Engineer: The target is a YbjN domain-containing protein from Leptothrix ochracea: MALLSRLGTVSVPFLACLALSQGVAAQSDTALISAADPEKIFEIAKTFGNASLDKDDFGNPMIIGRMNETKYGLYFYGCRGGQNCTSIEFNAAWSGSRRATLDRINAWHRISRYGKAFLNGDTPVLQMSVNLDRGVTRKNLEDTFDWWGHIIPEFRRNVVE

The starting binder is an 80-residue minibinder: SLAEKLHAVGRIASILAWLNDDDDDETQAAYEDMHSELAEAVKTGDLDKVIAAIRQLKEKYAEFPKVVSDLDADLELLRS

Structure prediction before any mutation:
């Protein structure tokens, strides 16, 4: 206690230096991306395969991408005038699958941590909605894309094919 | 709500037209036409116009059982 209080002047410079270093590094690693930034999301999509940034039927941003050999779409939601969107949704579908059943979809849901699926008539549809309101880090969003790339082939093997 | 159901009809039509790689050229063209017609009908917000568009597309593409199945799913959604 007394030795640490006598070294208090030595500790002040170390504490100030650590605080400044931690502040700068933390800010650069915690920059946030939201659905209001479709071009930043598009840049991430392009690291996972070919992608294009377009507009959907309502004038909202939309990304069409490919992971491995499977096409997917990213639709933007919670938009105001085609801008300031709050969430995204990954989509894939396989028309004419004769192997997809409600039982296979239900079994897939018991093992998959992400995504939802349903039949539209005979067509299996796979979706994964992502809340981006108030933003997420770039690395968090990259992990979300990685999960989408993981569940596509899993769903194809267990439900579609 | 009706607005949510109409949005879903239009969105599924878009997904089927843009995202499906494994159809032959004629089936793909039918899905693209289905998307175009349903997108325009859904924008009106008018349930009767959307139902009429679905029924016209079913008649036009009666020889495409995959397309008819998807359109029947739309009618089922709109009735529920």
């Amino acid at each position: 206690m007394a030795l640490l209080s006598r070294l208090g002047t030595v500790s002040v410079p170390f504490l100030a230096c650590l605080a400044l270093s931690q502040g700068v590094a933390a800010q650069s690693d915690t920059a946030l991306i939201s659905a209001a930034d479709p071009e930043k999301i598009f840049e991430i999509a392009k690291t996972f395969g070919n992608a294009s940034l377009d507009k959907d039927d309502f004038g909202n941003p939309m990304i069409i991408g490919r992971m491995n050999e499977t096409k997917y779409g990213l639709y933007f939601y919670g938009c105001r005038g085609g801008q300031n969107c709050t969430s995204i949704e990954f989509n894939a579908a396989w028309s004419g699958s004769r192997r997809a059943t409600l039982d296979r979809i239900n079994a897939w849901h018991r093992i998959s941590r992400y995504g939802k699926a349903f039949l539209n008539g005979d067509t299996p549809v796979l979706q994964m909605s992502v809340n981006l309101d108030r933003g997420v880090t770039r690395k968090n969003l990259e992990d979300t894309f990685d999960w989408w790339g993981h569940i596509i082939p899993e769903f194809r093997r267990n439900v579609v094919e | 709500s009706l607005a949510e159901k109409l949005h879903a009809v239009g969105r599924i039509a878009s997904i089927l037209a843009w995202l499906n790689d494994d159809d032959d050229d004629e089936t793909q063209a039918a899905y693209e036409d289905m998307h175009s017609e349903l997108a325009e009908a859904v924008k009106t917000g008018d349930l009767d116009k959307v139902i009429a568009a679905i029924r016209q597309l079913k008649e036009k593409y009666a020889e495409f059982p995959k397309v008819v199945s998807d359109l029947d799913a739309d009618l089922e959604l709109l009735r529920s």

Where do they meet?

Analyst: The binder's first helix lies against a target sheet, with Arg11, Ser14 and Ile15 around target Tyr75. The loop after it reaches target Lys71 and Ser95. Binder helix 2 meets target Asp57, and helix 4 approaches target Asn120. All structures and binding outcomes here are computed, not measured.

Engineer: What should I expect from Arg11→Glu/Asn20→Ser in the binder?

Analyst: Expect roughly unchanged binding. Position 11 loses its salt bridge to target Asp56 and puts a negative charge near target Glu89, but it still hydrogen-bonds to target Tyr77 and adds a bond to Gln127. Binder Ser20 preserves a hydrogen bond to target Ser95. These polar links may compensate. The starting design remains the current lead.

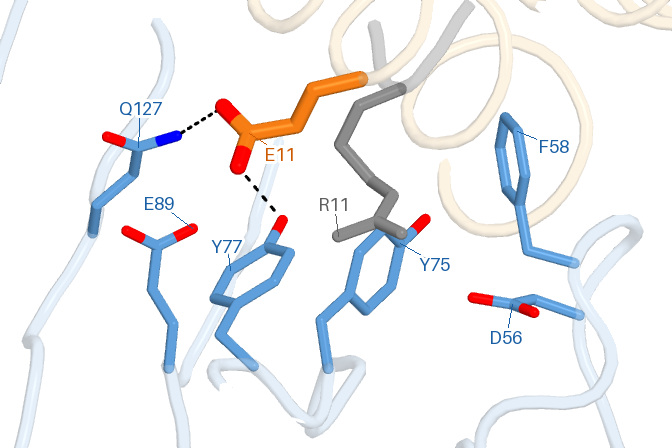
Arg11→Glu near target Asp56, Tyr77, Glu89 and Gln127, with the old side chain gray, the new one orange and target residues blue. Throughout, dashed lines are the polar contacts of just the one model drawn; a bond that most other predictions lack is treated as absent in the text.

Engineer: Does Arg11→Tyr/Asp23→Asn leave binding intact?

Analyst: No, it is predicted to impair binding. Binder Tyr11 lies against target Phe58, Tyr75 and Tyr77 and hydrogen-bonds to Asp56 and Asn60, but gives up the salt bridge and the bond to Tyr77. Binder Asn23 still bonds to target Ser95, while binder Trp18 leaves target Ile64. A rigid ring may fit poorly at 11, though neither mutation is isolated.

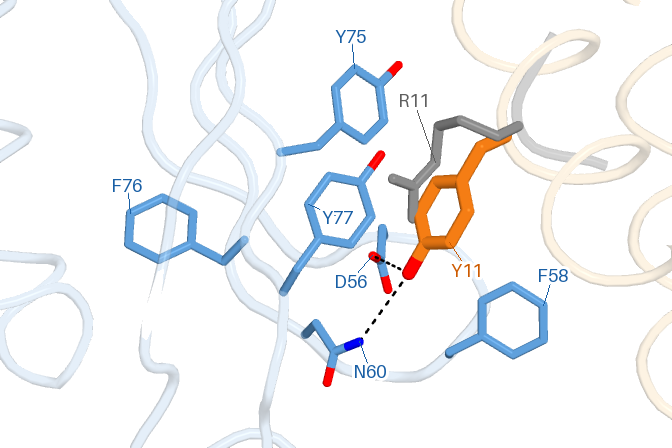
Arg11→Tyr among target Asp56, Phe58, Asn60, Tyr75 and Tyr77.

Engineer: Does Val42→Thr/Ala73→Arg sacrifice binding strength?

Analyst: Yes, predicted strength falls sharply. Binder Val42 only grazes target Phe58, and threonine has no lasting contact. Binder Arg73 extends from target Asn120 to Gly121, and binder Asp70 loses its hydrogen bond to target Thr123. Arginine may crowd helix 4, or threonine may unsettle helix 2.

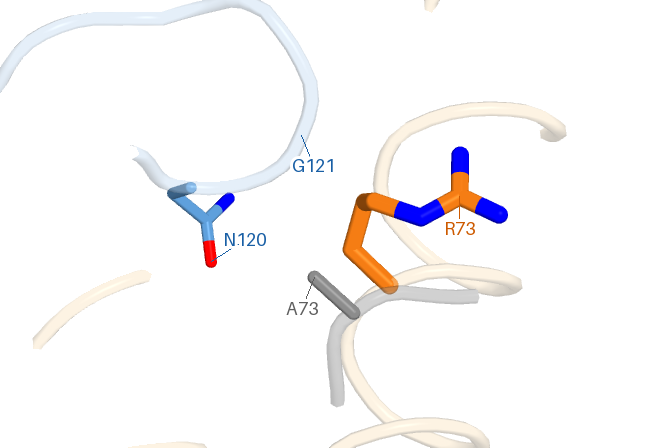
Ala73→Arg beside target Asn120 and Gly121.

Engineer: Is Leu47→Ala/Asp74→Ser worth synthesizing if my goal is tighter binding?

Analyst: Probably not; modelled binding looks unchanged. Binder position 47, in helix 3, stays clear of the target, and position 74 just brushes target Asn120 with either side chain. Neither seems to contribute much at the interface.

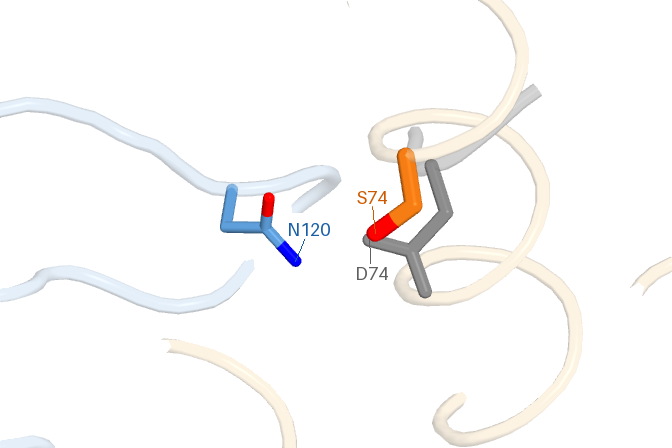
Asp74→Ser near target Asn120.

Engineer: What would you expect from Ile12→Ala in the next round?

Analyst: Expect weaker binding. Binder Ile12 rests against target Phe118 and Asn120, whereas alanine loses the ring and scarcely reaches Asn120. That suggests this patch needs a hydrophobic side chain long enough to cover it.

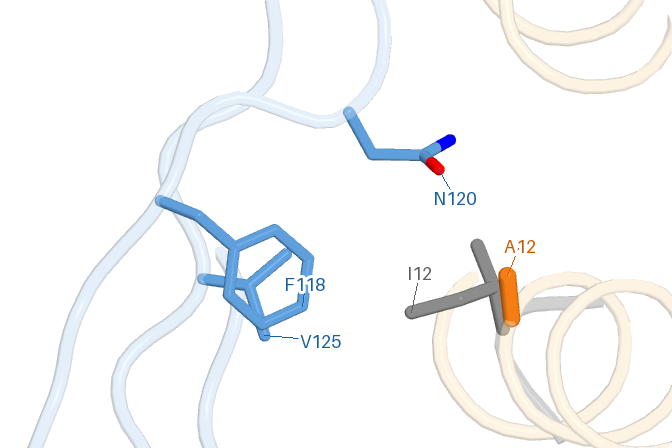
Ile12→Ala facing target Phe118, Asn120 and Val125.

Engineer: Does binding survive Asp23→Phe?

Analyst: Yes, it is essentially untouched in the prediction. This binder loop position trades a hydrogen bond to target Ser95 for ring contact with the same residue. Binder Trp18 loses contact with target Ile64, and binder Tyr31 with Ser95. The aspartate's bond appears dispensable, and the ring brings no net gain.

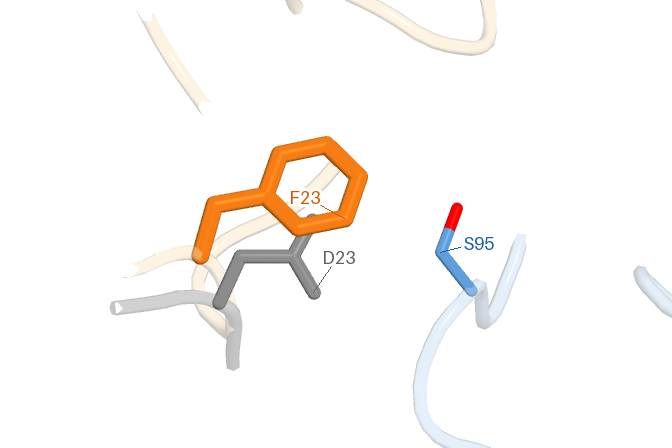
Asp23→Phe beside target Ser95.

Engineer: Does Lys66→Glu cost any binding strength?

Analyst: No, predicted strength improves, and this becomes the current lead. Binder Lys66, in helix 4, touches target Ser95, while glutamate makes no persistent contact, so the contacts don't explain the gain. Reversing the charge might suit the nearby surface or the binder's own fold.

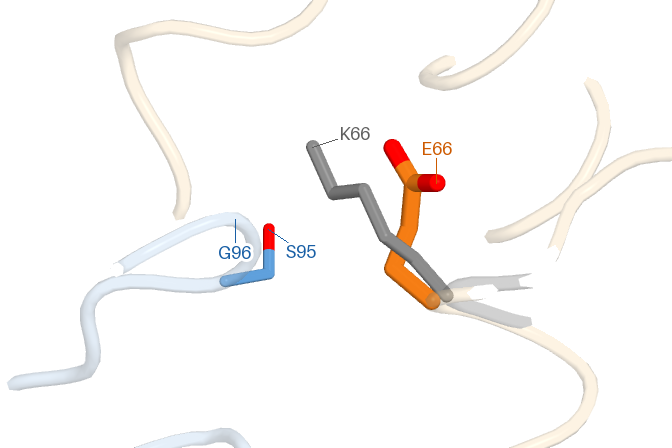
Lys66→Glu near target Ser95 and Gly96.

Engineer: Is adding Ser14→Glu worthwhile for tighter binding?

Analyst: Probably not; computed binding stays about level. Binder Ser14 hydrogen-bonds to target Tyr75. Glutamate loses that bond, still touches the ring, and reaches target Asp56 and Asp57, bonding to the latter's backbone. Repulsion from Asp57's side chain may cancel the benefit, and binder Lys43 also loses its side-by-side contact with that residue.

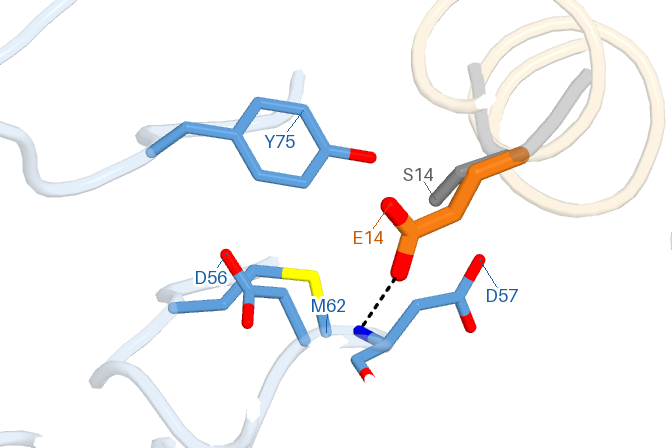
Ser14→Glu among target Asp56, Asp57, Met62 and Tyr75.

Engineer: What should I expect with Gly10→Arg/Tyr31→Ser?

Analyst: Expect much weaker binding. Binder Gly10 hardly meets the target, while arginine lies against target Asp57 and Phe58 and bonds to Asp57's backbone, a link binder Lys43 loses. Binder Ser31 gives up tyrosine's contact with target Ser95. The binder loop also loses Asp21's salt bridge to target Arg66 and Asp23's bond to Ser95. Tyr31 may brace that loop, or Arg10 may shift the binder; the pair leaves the cause open.

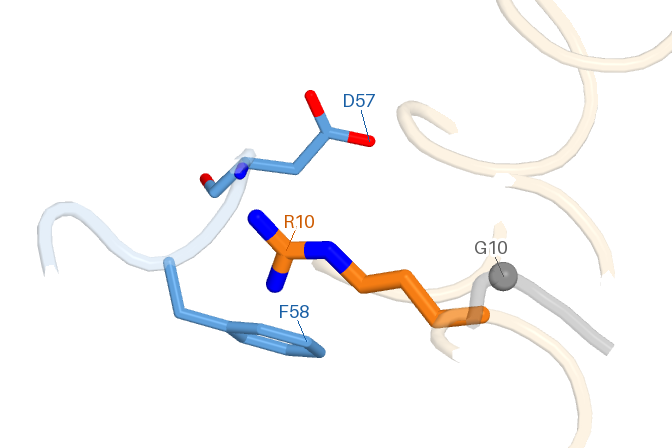
Gly10→Arg beside target Asp57 and Phe58.

Engineer: Does Leu19→Phe/Asp21→Gln leave binding intact?

Analyst: Yes, and it is predicted to improve it. Binder Phe19 keeps leucine's contacts with target Ile64, Tyr72, Gly73 and Asn91 and adds Met62 and Tyr75. Binder Gln21 gives up the salt bridge to target Arg66, but nestles against Thr70, Lys71 and Trp94 and hydrogen-bonds to the backbones of Lys71 and Ala93.

Both binder residues also pair backbone to backbone with target Ala93, and binder Asn20 gains a backbone bond to Lys71, although Trp18, Asp23 and Lys43 lose hydrogen bonds. A fuller hydrophobic patch and a loop fastened to the target's strands plausibly explain the gain. Both mutations join Glu66 in the current lead.

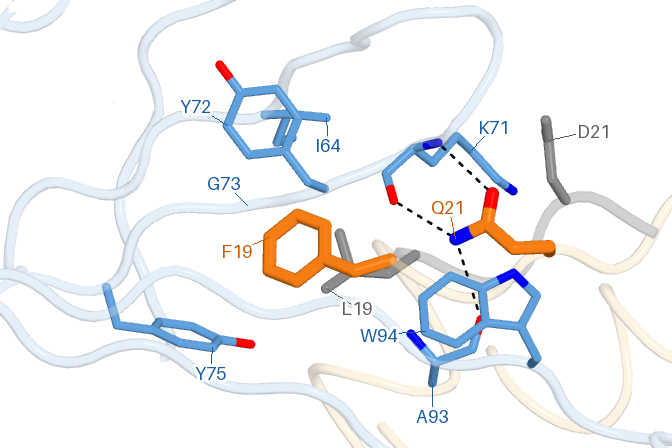
Leu19→Phe/Asp21→Gln against target Ile64, Lys71, Gly73, Tyr75, Ala93 and Trp94.

Engineer: Does Gly10→Ala sacrifice strength?

Analyst: No, predicted strength is preserved. Where glycine skims target Asp57, the new methyl group meets target Phe58, and binder Ala39 and Lys43 settle against Asp57. A small side chain evidently fits, but brings no clear advantage, so the current lead keeps glycine.

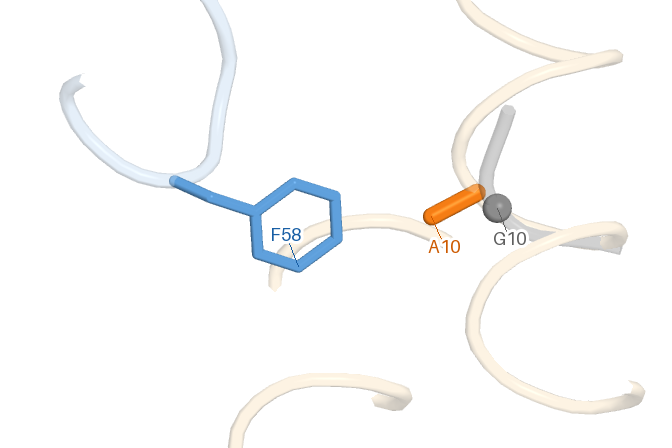
Gly10→Ala next to target Phe58.

Engineer: Would Arg11→Lys/Phe19→Met be worth making for a tighter binder?

Analyst: Probably not; predicted binding is about the same. Binder Lys11 retains the contacts with target Tyr75 and Tyr77, including the hydrogen bond to Tyr77, and forms its salt bridge with Glu89 instead of Asp56. Binder Met19 leaves phenylalanine's patch for target Lys71, Ala92, Ala93 and Trp94, while binder Asn20 loses its backbone links. Both flexible side chains seem to find alternative partners.

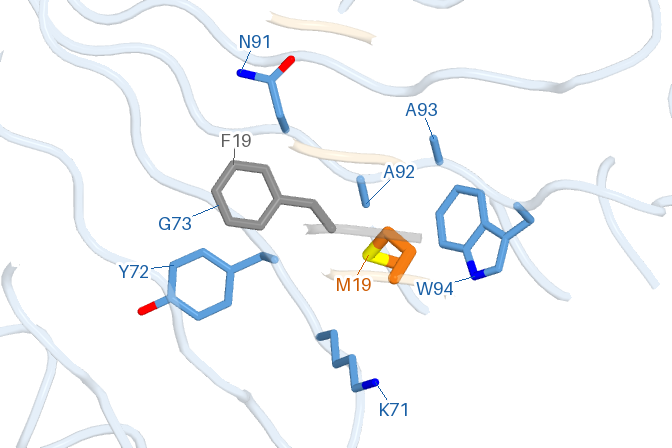
Phe19→Met near target Lys71, Gly73, Asn91, Ala92, Ala93 and Trp94.

Engineer: And what would you expect from Asn20→Lys?

Analyst: Expect far weaker binding. In the current lead, binder Asn20 hydrogen-bonds to target Ser95's side chain and backbone, and through its own backbone to Lys71. Lysine merely touches Ser95, and binder Phe19 pulls away from target Met62, Ile64 and Gly73. A short polar residue probably anchors this loop, consistent with serine keeping a Ser95 bond in the first round.

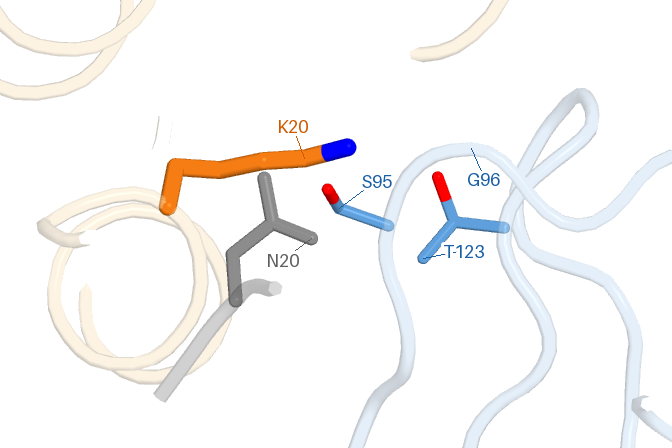
Asn20→Lys near target Ser95, Gly96 and Thr123, with the old binder laid onto the new pose.

Engineer: Does binding hold up with Ala39→Val?

Analyst: Yes, modelled binding is essentially the same. In binder helix 2, valine turns a glancing contact with target Asp57 into a firmer one, and binder Lys43 regains its bond to that residue's backbone and touches target Phe58. Added contact with this acidic loop seems to count for little.

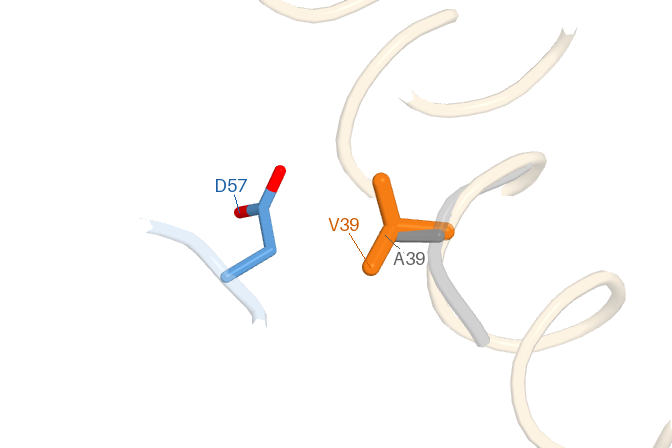
Ala39→Val beside target Asp57.

Engineer: Does Gln21→Tyr give up binding strength?

Analyst: Yes, predicted strength drops. Binder Tyr21 still touches target Trp94 and pairs backbones with Ala93, and now with Ser95 too. But it loses contact with target Thr70 and Lys71, along with glutamine's side-chain bonds to the backbones of Lys71 and Ala93. An amide can both donate and accept hydrogen bonds at short reach, which probably suits this spot better than a bulky ring.

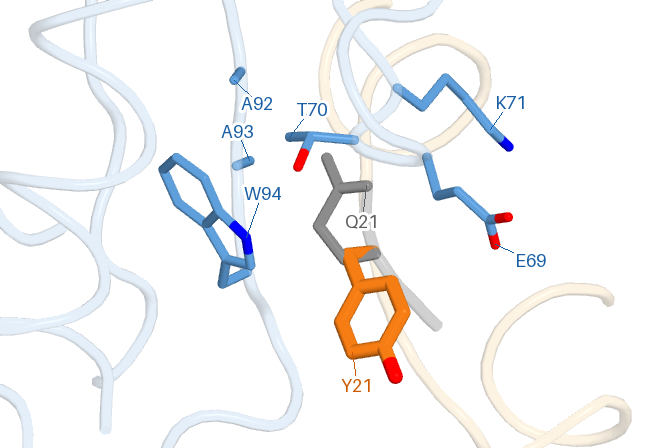
Gln21→Tyr near target Thr70, Lys71, Ala93 and Trp94.

Engineer: Is Ala39→His worth synthesizing for tighter binding?

Analyst: Probably not; computed binding looks unchanged. Histidine leans on target Asp57 more than alanine does, as valine did. Binder Arg11 picks up target Phe58, while binder Asn20 sits less snugly against Ser95. Position 39 appears tolerant of both size and polarity.

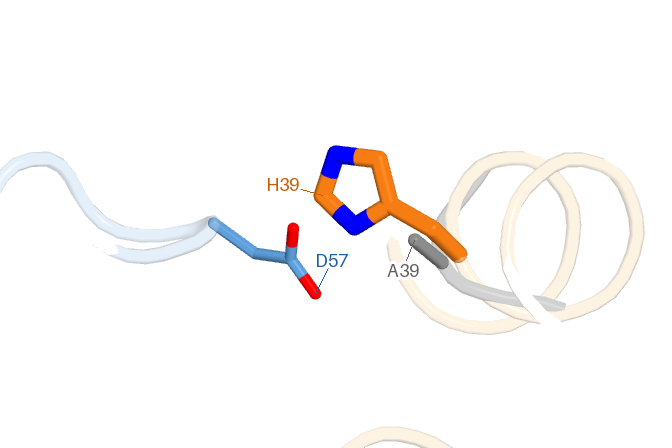
Ala39→His beside target Asp57.

Engineer: Which design comes out best overall?

Analyst: The one carrying Leu19→Phe/Asp21→Gln/Lys66→Glu. It is predicted to bind better than the start, and its interface is modelled with confidence.

Its sequence is: SLAEKLHAVGRIASILAWFNQDDDDETQAAYEDMHSELAEAVKTGDLDKVIAAIRQLKEKYAEFPEVVSDLDADLELLRS

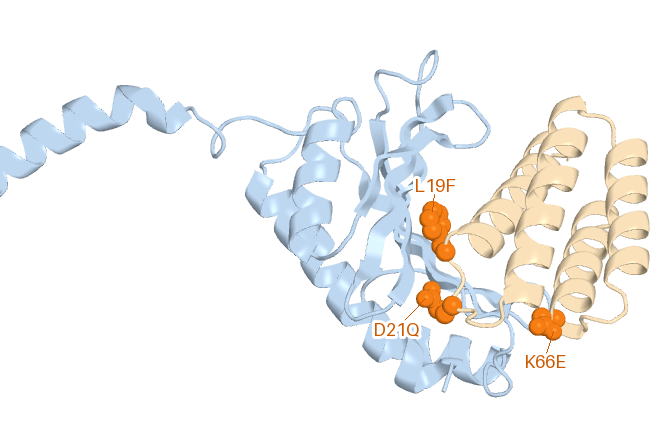
The final complex, with the target pale blue, the binder pale orange and side chains that differ from the start as orange spheres.

Engineer: So what does this target want from a binder?

Analyst: The predictions favor hydrophobic cover on the target's sheet and a loop hydrogen-bonded beside it. Binder Ile12 covers target Phe118, Ile15 meets Tyr75 and Asn91, and Phe19 spans the patch around Ile64, although methionine is tolerated alongside Lys11. Binder position 11 seems to suit a flexible side chain that bonds to target Tyr77.

In the binder loop, they favor a short polar residue at 20 for target Ser95, and glutamine at 21, introduced together with Phe19, for the backbones of target Lys71 and Ala93. Glutamate is preferred to lysine at binder position 66, for unclear reasons.

They argue against alanine at 12, lysine at 20 and tyrosine at 21, and against the pairs Arg11→Tyr/Asp23→Asn, Val42→Thr/Ala73→Arg and Gly10→Arg/Tyr31→Ser. Extra contact with target Asp57 and Phe58 brings no predicted gain in these rounds.